The target is an IS408-type helix-turn-helix domain protein from Eubacteriales, possibly just one domain of the full protein. The site, approached here by an antibody Fv, spans several helical segments and the loops beside them.

Target sequence: MVNYREILRLNSLNYTQRQIAASVHSSRNTIREVLEVAAKAGIEWPLDEAATNEVLLATFYPGWNCQ

Starting Fv: VH: EVKLLESGGGLVKPGGSLKLSCTASGITLGDNYMSWVRQIPEKRLEWVASITYSDSTYYPDSVAGRFTISRDNVRNILYLQMSSLRSEDTALYYCARRRRFDYWGQGTLVTVSS VL: DIVMTQAAFSNPVTLGTSASISCRSTKSLVNPAGVKNLYWYLQKPGQSPQLLIYQASNRASGVPNRFSSSGSGTDFTLRISRVEAEDVGVYYCAQALHVPTTFGGGTKLEIK

Predicted complex (target, then binder):
């Protein structure tokens, strides 16, 4: 699973997309897509503990896990 | 340390065009959601353009079709191309970072007057 | 468009006392994830706006803890405890949930 929480956290600390991609072992395109969908949803760091990566997945991609 | 600096403002006649620039240090503009916000003197703030992480662009109806936000990621510069300018476009224009507007430049003044 | 409403002036306050500034929106600012997309900015005389509070309750980096904000849905309040002379300026609320992003008209903090 993509580490949505860590992507948002590192972006809040002004790391570049390349630095974030290296840190979470994802492509830069994945980082850009996650930042885009989070911005569209009005979701930014910090997040409380209830906003797990599973919750964020469901929020960003409704219907992704319905199968 | 993040710094944003706007330039390119000035006096222009109605119907004219200007291109504003925002230079940045401490951040990579191409990695960030960026916006232009204007302030009518002693009055309200108004959002006028955004460019997203995916280079999608958004504008309010007041400027749609007349303003274009863009960026040059090699030079790390954000632009606002303004055309068909009207007197109501007279304002101080700021560049600002992210949807929360956590950093603002000092603004560049655009005056549209006959 | 979402209208954000603020009074143009606060009641004048004595240094060291508390101030409150209200903001009201025409629609709820809560997104489906429960995040309140309400923002507060301070514009000190001769300066650019600066972010104070994001997502209704989070202080921006470097903002003292005497600034706090609360509210729900459509009604929000910024509170400043122990007002200092450097707090003088115009306070703006804004919403970033609904396009277009919109700002309140600003509330000028006055000190006696």
């Amino acid at each position: 699973m993509v580490n949505y929480r860590e992507i948002l956290r590192l972006n809040s600390l002004n790391y570049t997309q390349r630095q974030i991609a290296a840190s979470v072992h994802s492509s830069r395109n994945t980082i850009r897509e996650v930042l885009e969908v989070a911005a569209k949803a009005g979701i930014e760091w910090p997040l409380d503990e209830a906003a797990t990566n599973e919750v964020l997945l469901a929020t960003f991609y409704p219907g992704w896990n319905c199968q | 340390e993040v710094k944003l600096l706007e330039s390119g403002g000035g006096l222009v006649k109605p119907g004219g065009s200007l291109k504003l620039s925002c230079t940045a240090s401490g951040i990579t503009l191409g990695d960030n959601y960026m916006s232009w916000v204007r302030q009518i003197p002693e009055k309200r703030l108004e959002w006028v353009a955004s460019i997203t992480y995916s280079d999608s662009t958004y504008y309010p109806d007041s400027v749609a079709g007349r303003f274009t936000i863009s960026r040059d990621n090699v030079r790390n510069i954000l632009y606002l191309q303004m055309s068909s300018l009207r007197s109501e476009d007279t304002a101080l224009y700021y560049c600002a970072r992210r949807r929360r507007f956590d950093y603002w430049g000092q603004g560049t003044l655009v005056t549209v007057s006959s | 468009d979402i209208v954000m409403t603020q009074a143009a002036f606060s009641n004048p306050v004595t240094l060291g006392t508390s101030a409150s500034i209200s903001c009201r929106s025409t629609k709820s600012l809560v997104n489906p994830a429960g995040v309140k997309n309400l923002y507060w900015y301070l514009q000190k005389p001769g300066q650019s706006p600066q972010l104070l509070i994001y997502q209704a309750s989070n202080r921006a980096s470097g903002v003292p803890n005497r600034f706090s904000s609360s509210g729900s849905g459509t009604d929000f309040t910024l509170r400043i405890s122990r007002v200092e002379a450097e707090d003088v300026g115009v306070y703006y609320c804004a919403q970033a949930l609904h396009v277009p992003t919109t700002f309140g008209g600003g509330t000028k903090l006055e000190i006696k």

Numbering runs sequentially along each chain. At the start, the heavy-chain CDR-H1 sat against target Q17 and R28, CDR-H2 covered the helix around target E36, and CDR-H3 reached target N11, N14 and E44. The light chain lay along target A41 to P46. Every structure and binding outcome below was computed, and nothing was measured.

## Mutant 1: heavy-chain S54H and R97L

Judged against the starting design, heavy-chain S54H with R97L gave weaker predicted binding. H54 spread across target R32, E33 and E36 but lacked the serine's backbone hydrogen bond to E36. In CDR-H3, L97 could not keep the arginine's hydrogen bond to target N14, although heavy-chain R98 picked up that partner. Either lost bond may have mattered, and neither edit was kept.

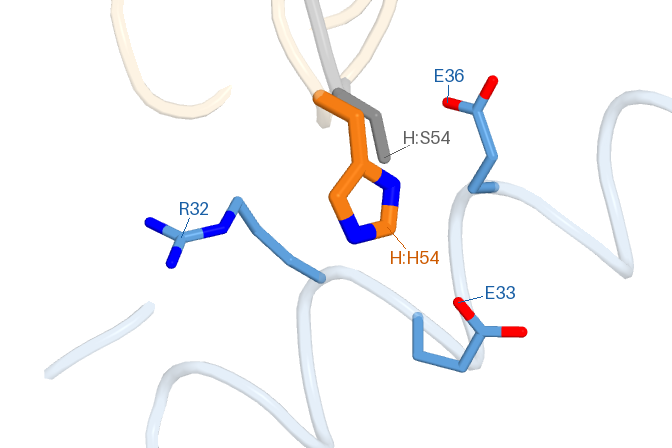
Heavy-chain S54H, with the old side chain in gray, the new one in orange, and target R32, E33 and E36 in blue. Here and below, any dashes link polar atoms that lie close in one sampled model; the description keeps to bonds found in a majority of the models.

## Mutant 2: heavy-chain G30E, Y53W and S54E

Heavy-chain G30E, Y53W and S54E, compared with the starting design, were predicted to reduce affinity sharply. Previously, G30 had grazed target Q17, Y53 had rested on target L35 and A39, and S54 had bonded to target E36. The mutant could not be placed reliably, so its contacts offered no explanation. Repulsion between E54 and target E36 is one guess. All three edits were dropped.

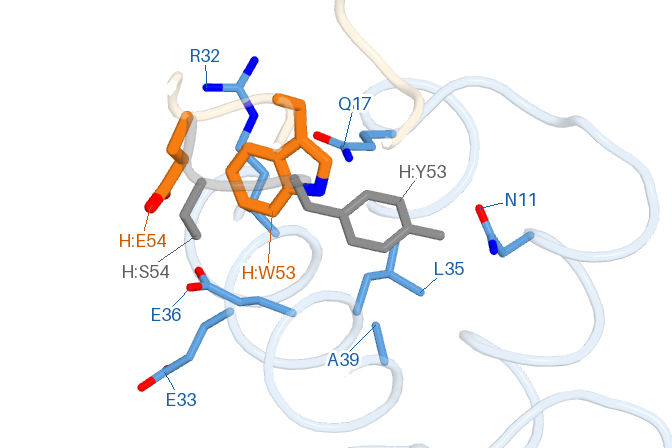
Heavy-chain Y53W and S54E with target R32, E33, L35, E36 and A39.

## Mutant 3: light-chain N58Y

With light-chain N58Y included, the Fv was expected to outbind the starting design. The CDR-L2 asparagine had hardly reached target P46, whereas tyrosine lay against it. Light-chain Q55 also gained hydrogen bonds to the backbone of target W45 and P46. Aromatic rings pair well with proline, which plausibly explains the gain. This became the best design so far.

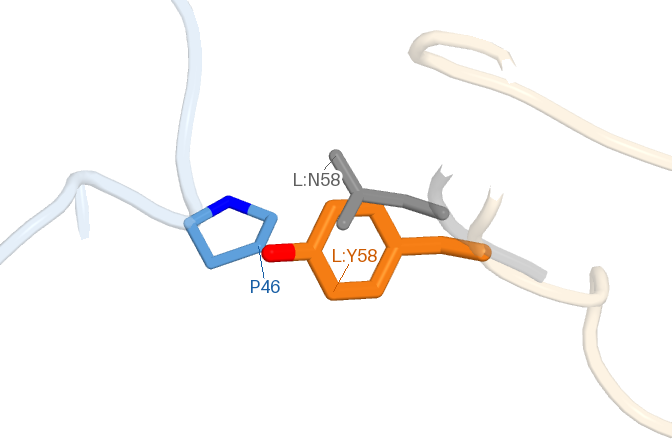
Light-chain N58Y beside target P46.

## Mutant 4: heavy-chain R98G

Predicted binding after heavy-chain R98G was about unchanged from the best design so far. The CDR-H3 arginine had hydrogen-bonded to target N14 and the N11 backbone, while glycine made no lasting contact. Those bonds apparently added little, perhaps because water can satisfy such polar groups equally well. The edit was not carried forward.

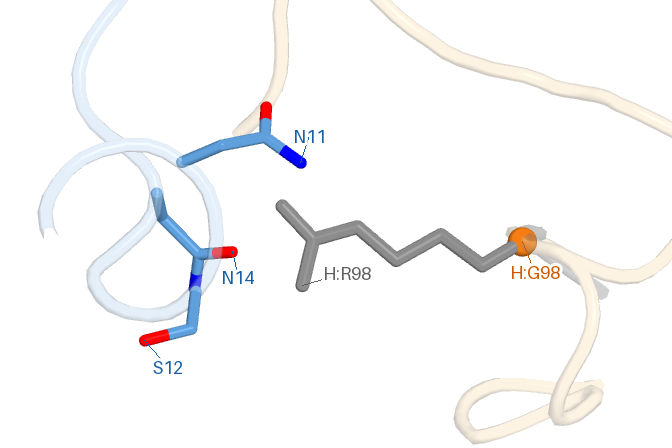
Heavy-chain R98G near target N11, S12 and N14.

## Mutant 5: heavy-chain Y53N and S56H

According to the prediction, the heavy-chain Y53N and S56H mutant bound far worse than the best design so far. N53 only skimmed the helix where tyrosine had covered target L35 and A39. H56 gained a hydrogen bond to target E36, but heavy-chain D31 lost its salt bridge to target R28. The new polar contact probably could not replace the aromatic ring and that ion pair. Both edits were discarded.

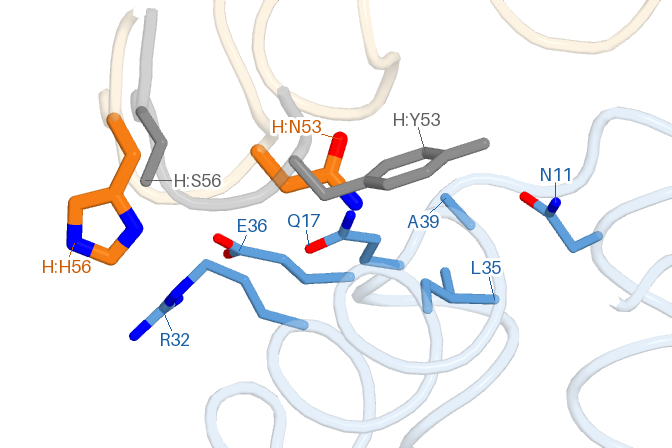
Heavy-chain Y53N and S56H with target R32, L35, E36 and A39.

## Mutant 6: heavy-chain D31R and S54Y, light-chain Y39L

Assessed for target binding, the mutant with heavy-chain D31R and S54Y plus light-chain Y39L was modelled as much weaker than the best design so far. D31 had held target Q17 and R28, S54 had bonded to target E36, and Y39 to target E44. No dependable bound arrangement emerged. An arginine facing target R28 would plausibly turn attraction into repulsion, though that edit was not isolated. Nothing was kept.

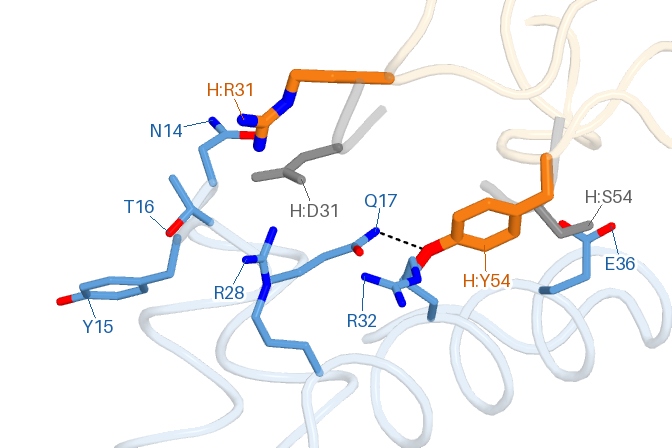
Heavy-chain S54Y and D31R with target T16, Q17, R28, R32 and E36.

## Mutant 7: heavy-chain Y53Q and R98Y, light-chain L97A

Judged against the best design so far, heavy-chain Y53Q and R98Y with light-chain L97A greatly diminished predicted binding. The complex was too uncertain to read new contacts from. R98 had already seemed dispensable, and L97 had only brushed target A41 and G42. That leaves the loss of the Y53 ring from target L35 and A39 as a reasonable suspect, although a bulky Y98 could also have interfered. The set was dropped.

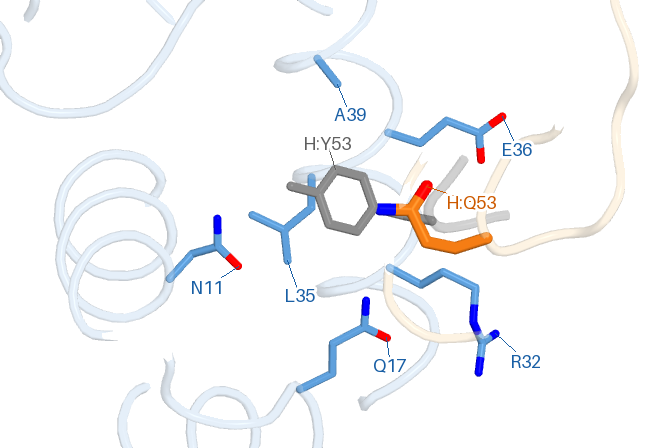
Heavy-chain Y53Q with target R32, L35, E36 and A39.

## Mutant 8: heavy-chain D31L, light-chain V35A

Heavy-chain D31L with light-chain V35A, compared with the best design so far, was predicted to reduce affinity substantially. L31 still touched target T16 but gave up the aspartate's hydrogen bonds to target Q17 and salt bridge to R28. A35 lost valine's faint contact with target G42 and L47. The polar network at heavy-chain position 31 looked like the larger sacrifice. Neither edit was retained.

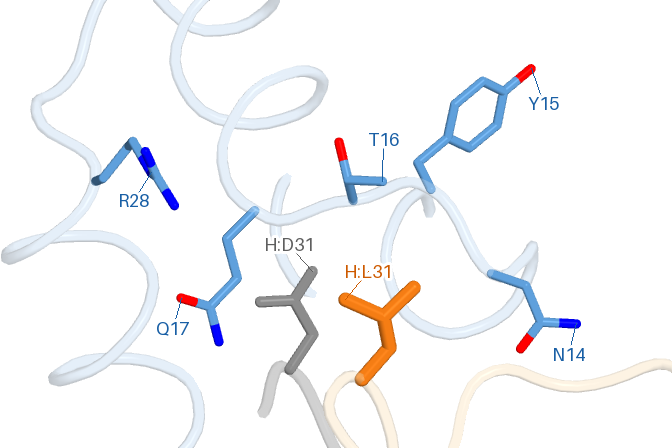
Heavy-chain D31L among target T16, Q17 and R28.

## Mutant 9: heavy-chain R99N, light-chain N31T and V35F

With heavy-chain R99N and light-chain N31T and V35F in place, the Fv was expected to track the best design so far closely. N99 lost the hydrogen bond to the target A39 backbone, and T31 lost those to target A41 and G42. Meanwhile, the larger F35 settled against target I43 and L47. Added hydrophobic contact may have offset the polar losses, but the edits were not adopted.

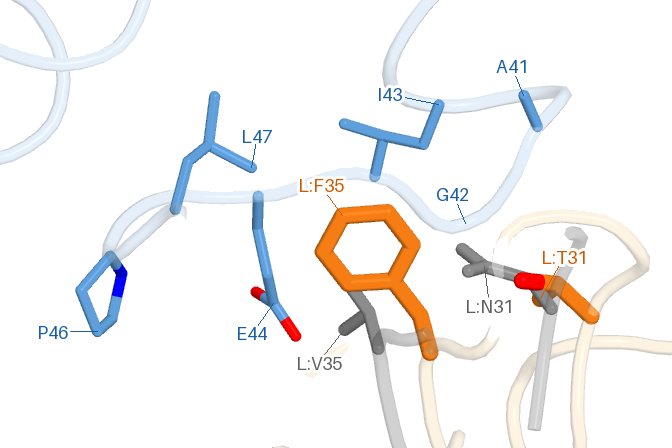
Light-chain V35F and N31T along target A41, G42, I43 and L47.

## Mutant 10: heavy-chain G30E, light-chain V35Q

Computed binding after heavy-chain G30E and light-chain V35Q improved on the best design so far. Both original residues had made only marginal contact. E30 now formed a salt bridge with target R28, adding an acid next to heavy-chain D31, and Q35 hydrogen-bonded to the backbone of target E44 and P46. A long, flexible amide suits exposed loop backbone. Either edit could have driven the gain, and both were carried forward. G30E had also been in mutant 2, which suggests its companions caused that loss.

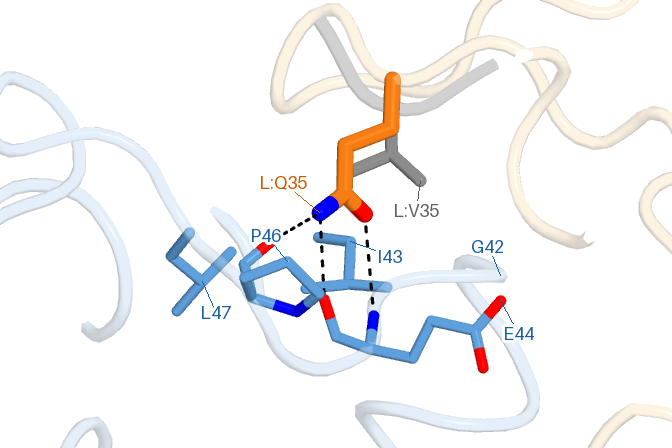
Light-chain V35Q beside target G42, E44, P46 and L47.

## Mutant 11: heavy-chain E30H and Y33V, light-chain Q55H

According to the prediction, heavy-chain E30H and Y33V with light-chain Q55H bound worse than the best design so far. H30 traded the target R28 salt bridge for a backbone hydrogen bond to target Q17, and heavy-chain D31 lost its own bridge to R28. V33 scarcely reached target A39, where tyrosine had rested. H55 added a hydrogen bond to target E44, apparently too little to compensate. The edits were set aside.

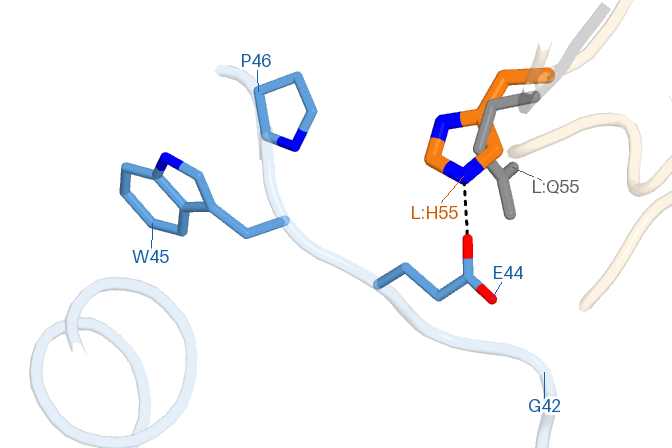
Light-chain Q55H with target G42, E44, W45 and P46.

## Mutant 12: heavy-chain Y33E, Y53R and R100S

When binding was modelled for heavy-chain Y33E, Y53R and R100S, it came out far weaker than for the best design so far. E33 kept little of the tyrosine's contact with target A39. R53 lay along target R32 and L35 without the backbone bond to E36, putting like charges close together. S100 lost the salt bridge to target E44 and the hydrogen bond to the W45 backbone. Any of these could have contributed, and none was kept.

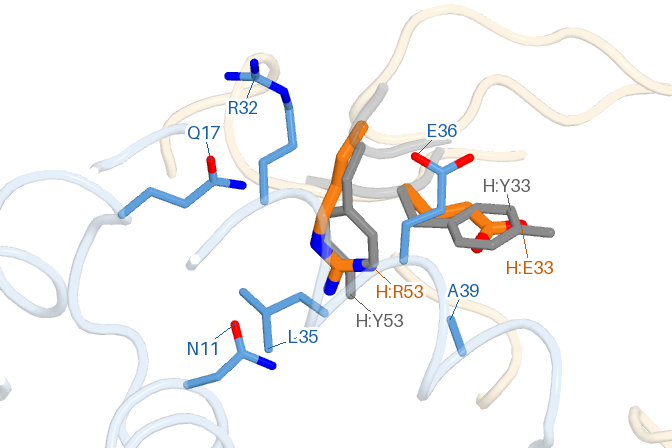
Heavy-chain Y53R and Y33E facing target R32, L35, E36 and A39.

## Mutant 13: heavy-chain T52Y, light-chain Q35I and Y58F

Judged against the best design so far, heavy-chain T52Y with light-chain Q35I and Y58F gave much poorer predicted binding. Y52 leaned on target E36 and K40 but lost threonine's hydrogen bond to E36. I35 exchanged glutamine's bonds to the target backbone for contact with target I43. F58 still covered target P46, so the lost hydrogen bonds seemed the likelier cause. The set was discarded.

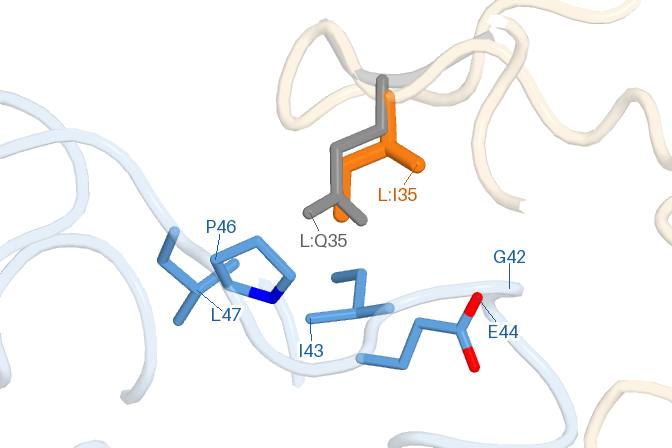
Light-chain Q35I near target I43, E44 and P46.

## Mutant 14: heavy-chain T52S and S54L, light-chain A96L

Heavy-chain T52S and S54L with light-chain A96L, compared with the best design so far, were predicted to enhance affinity. S52 kept the hydrogen bond to target E36 with less bulk. L54 gave up serine's side-chain bond to E36, kept the backbone one, and nestled against target R32, E33 and E36, presumably along their aliphatic stems. Target R32 also gained a salt bridge with heavy-chain D55 and a hydrogen bond with the heavy-chain Y53 backbone.

Light-chain position 96 had no consistent target contact before or after. A better CDR-H2 fit is therefore the natural reading, though an indirect effect of L96 remains possible. All three edits were carried forward.

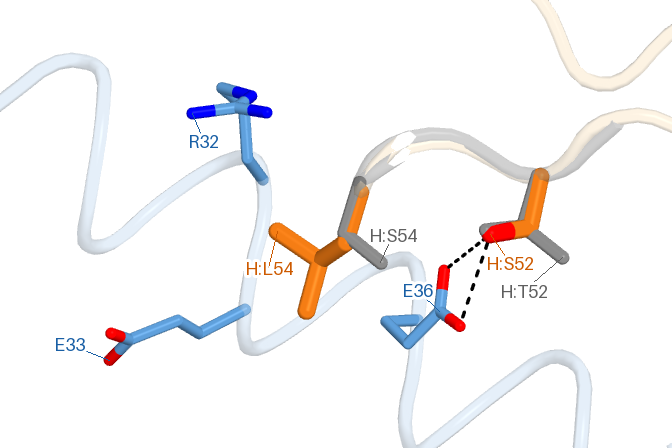
Heavy-chain S54L and T52S against target R32, E33 and E36.

## Mutant 15: light-chain L97I

With light-chain L97I included, the Fv was expected to match the best design so far. In CDR-L3, isoleucine sat more snugly against target A41 and G42 than leucine had. Light-chain Q55 gained a hydrogen bond to the target G42 backbone as light-chain N37 lost one. It looked like an even trade, and leucine stayed.

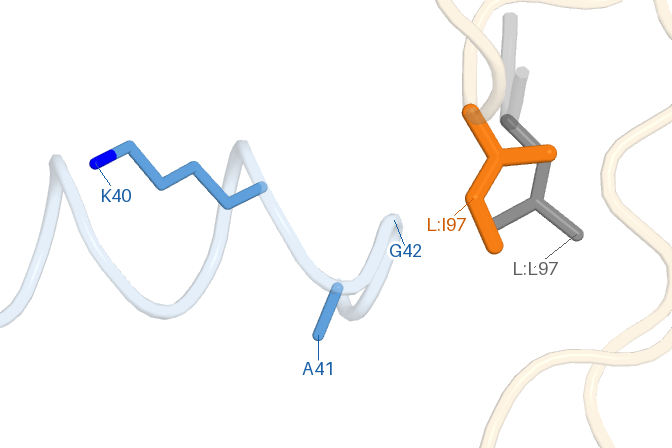
Light-chain L97I beside target K40, A41 and G42.

## Mutant 16: heavy-chain Y53W, light-chain N37R and Y39A

Predicted binding after heavy-chain Y53W and light-chain N37R and Y39A fell below the best design so far. W53 covered target R32, L35, E36 and A39 but lost the backbone hydrogen bonds to R32 and E36. R37 gained a salt bridge with target E44, while A39 on the light chain lost the tyrosine's bond to it. Heavy-chain D31 also lost its bridge to target R28, possibly because the larger ring shifted the neighbouring loop. The edits were dropped.

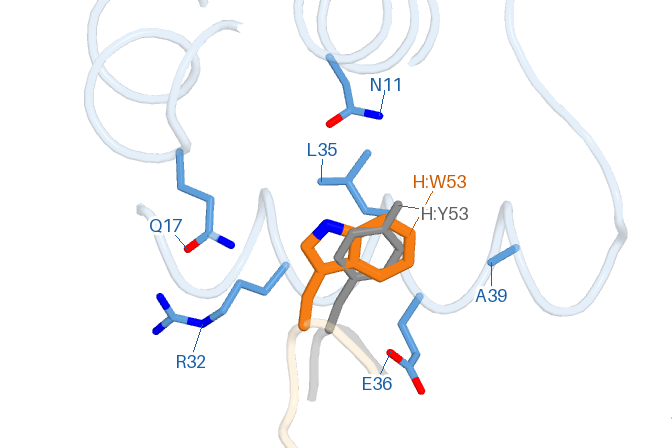
Heavy-chain Y53W over target R32, L35, E36 and A39.

## Mutant 17: heavy-chain S52I

According to the prediction, heavy-chain S52I bound far worse than the best design so far. Isoleucine touched target E36 but could not hydrogen-bond to it, and heavy-chain Y53 lost its backbone bond to the same residue. This single edit suggests that position 52 needs a small hydroxyl side chain facing the carboxylate, which also fits the threonine and tyrosine results. Serine was retained.

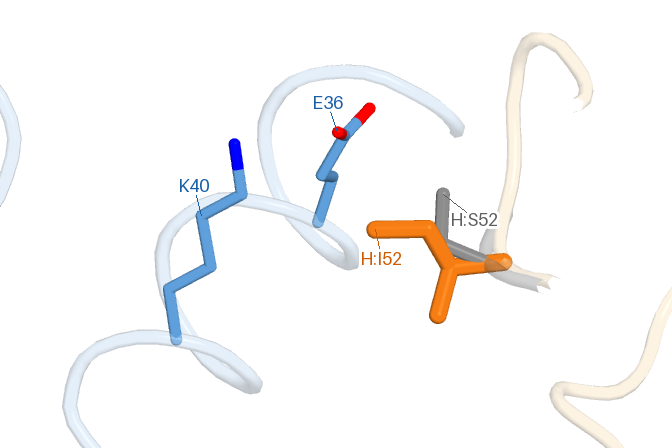
Heavy-chain S52I next to target E36 and K40.

## What the predictions favor

The best design overall was mutant 14, predicted to bind far better than the start, with a confidently modelled interface. It carried heavy-chain G30E, T52S and S54L, and light-chain V35Q, N58Y and A96L.

Final Fv: VH: EVKLLESGGGLVKPGGSLKLSCTASGITLEDNYMSWVRQIPEKRLEWVASISYLDSTYYPDSVAGRFTISRDNVRNILYLQMSSLRSEDTALYYCARRRRFDYWGQGTLVTVSS VL: DIVMTQAAFSNPVTLGTSASISCRSTKSLVNPAGQKNLYWYLQKPGQSPQLLIYQASYRASGVPNRFSSSGSGTDFTLRISRVEAEDVGVYYCAQLLHVPTTFGGGTKLEIK

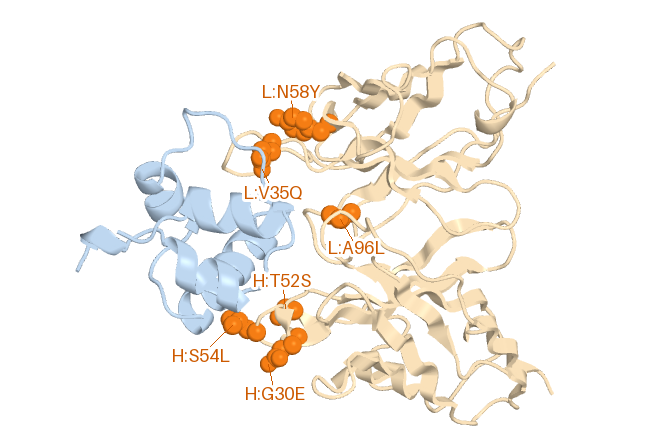
The whole final complex, with the target in pale blue, the Fv in pale orange, and side chains that differ from the start as orange spheres.

Around target Q17 and R28, the predictions favor acids at heavy-chain 30 and 31. Along the target helix from R32 to A39, they favor serine or threonine at heavy-chain 52, tyrosines at 33 and 53, and leucine at 54. At the target loop from G42 to P46, they favor an aromatic ring at light-chain 58, glutamine at light-chain 35 to bond with the backbone, and heavy-chain R100 opposite target E44. Of these preferences, only those at light-chain 58 and heavy-chain 52 rest on single edits; the others are inferred from combinations.

The predictions argue against bulky or nonpolar side chains at heavy-chain 52 and against replacing heavy-chain D31 or Y53, since every mutant that did so lost ground. They favor keeping the polar contacts to target R28 and E36 intact, then adding contact from positions that only just reach the target.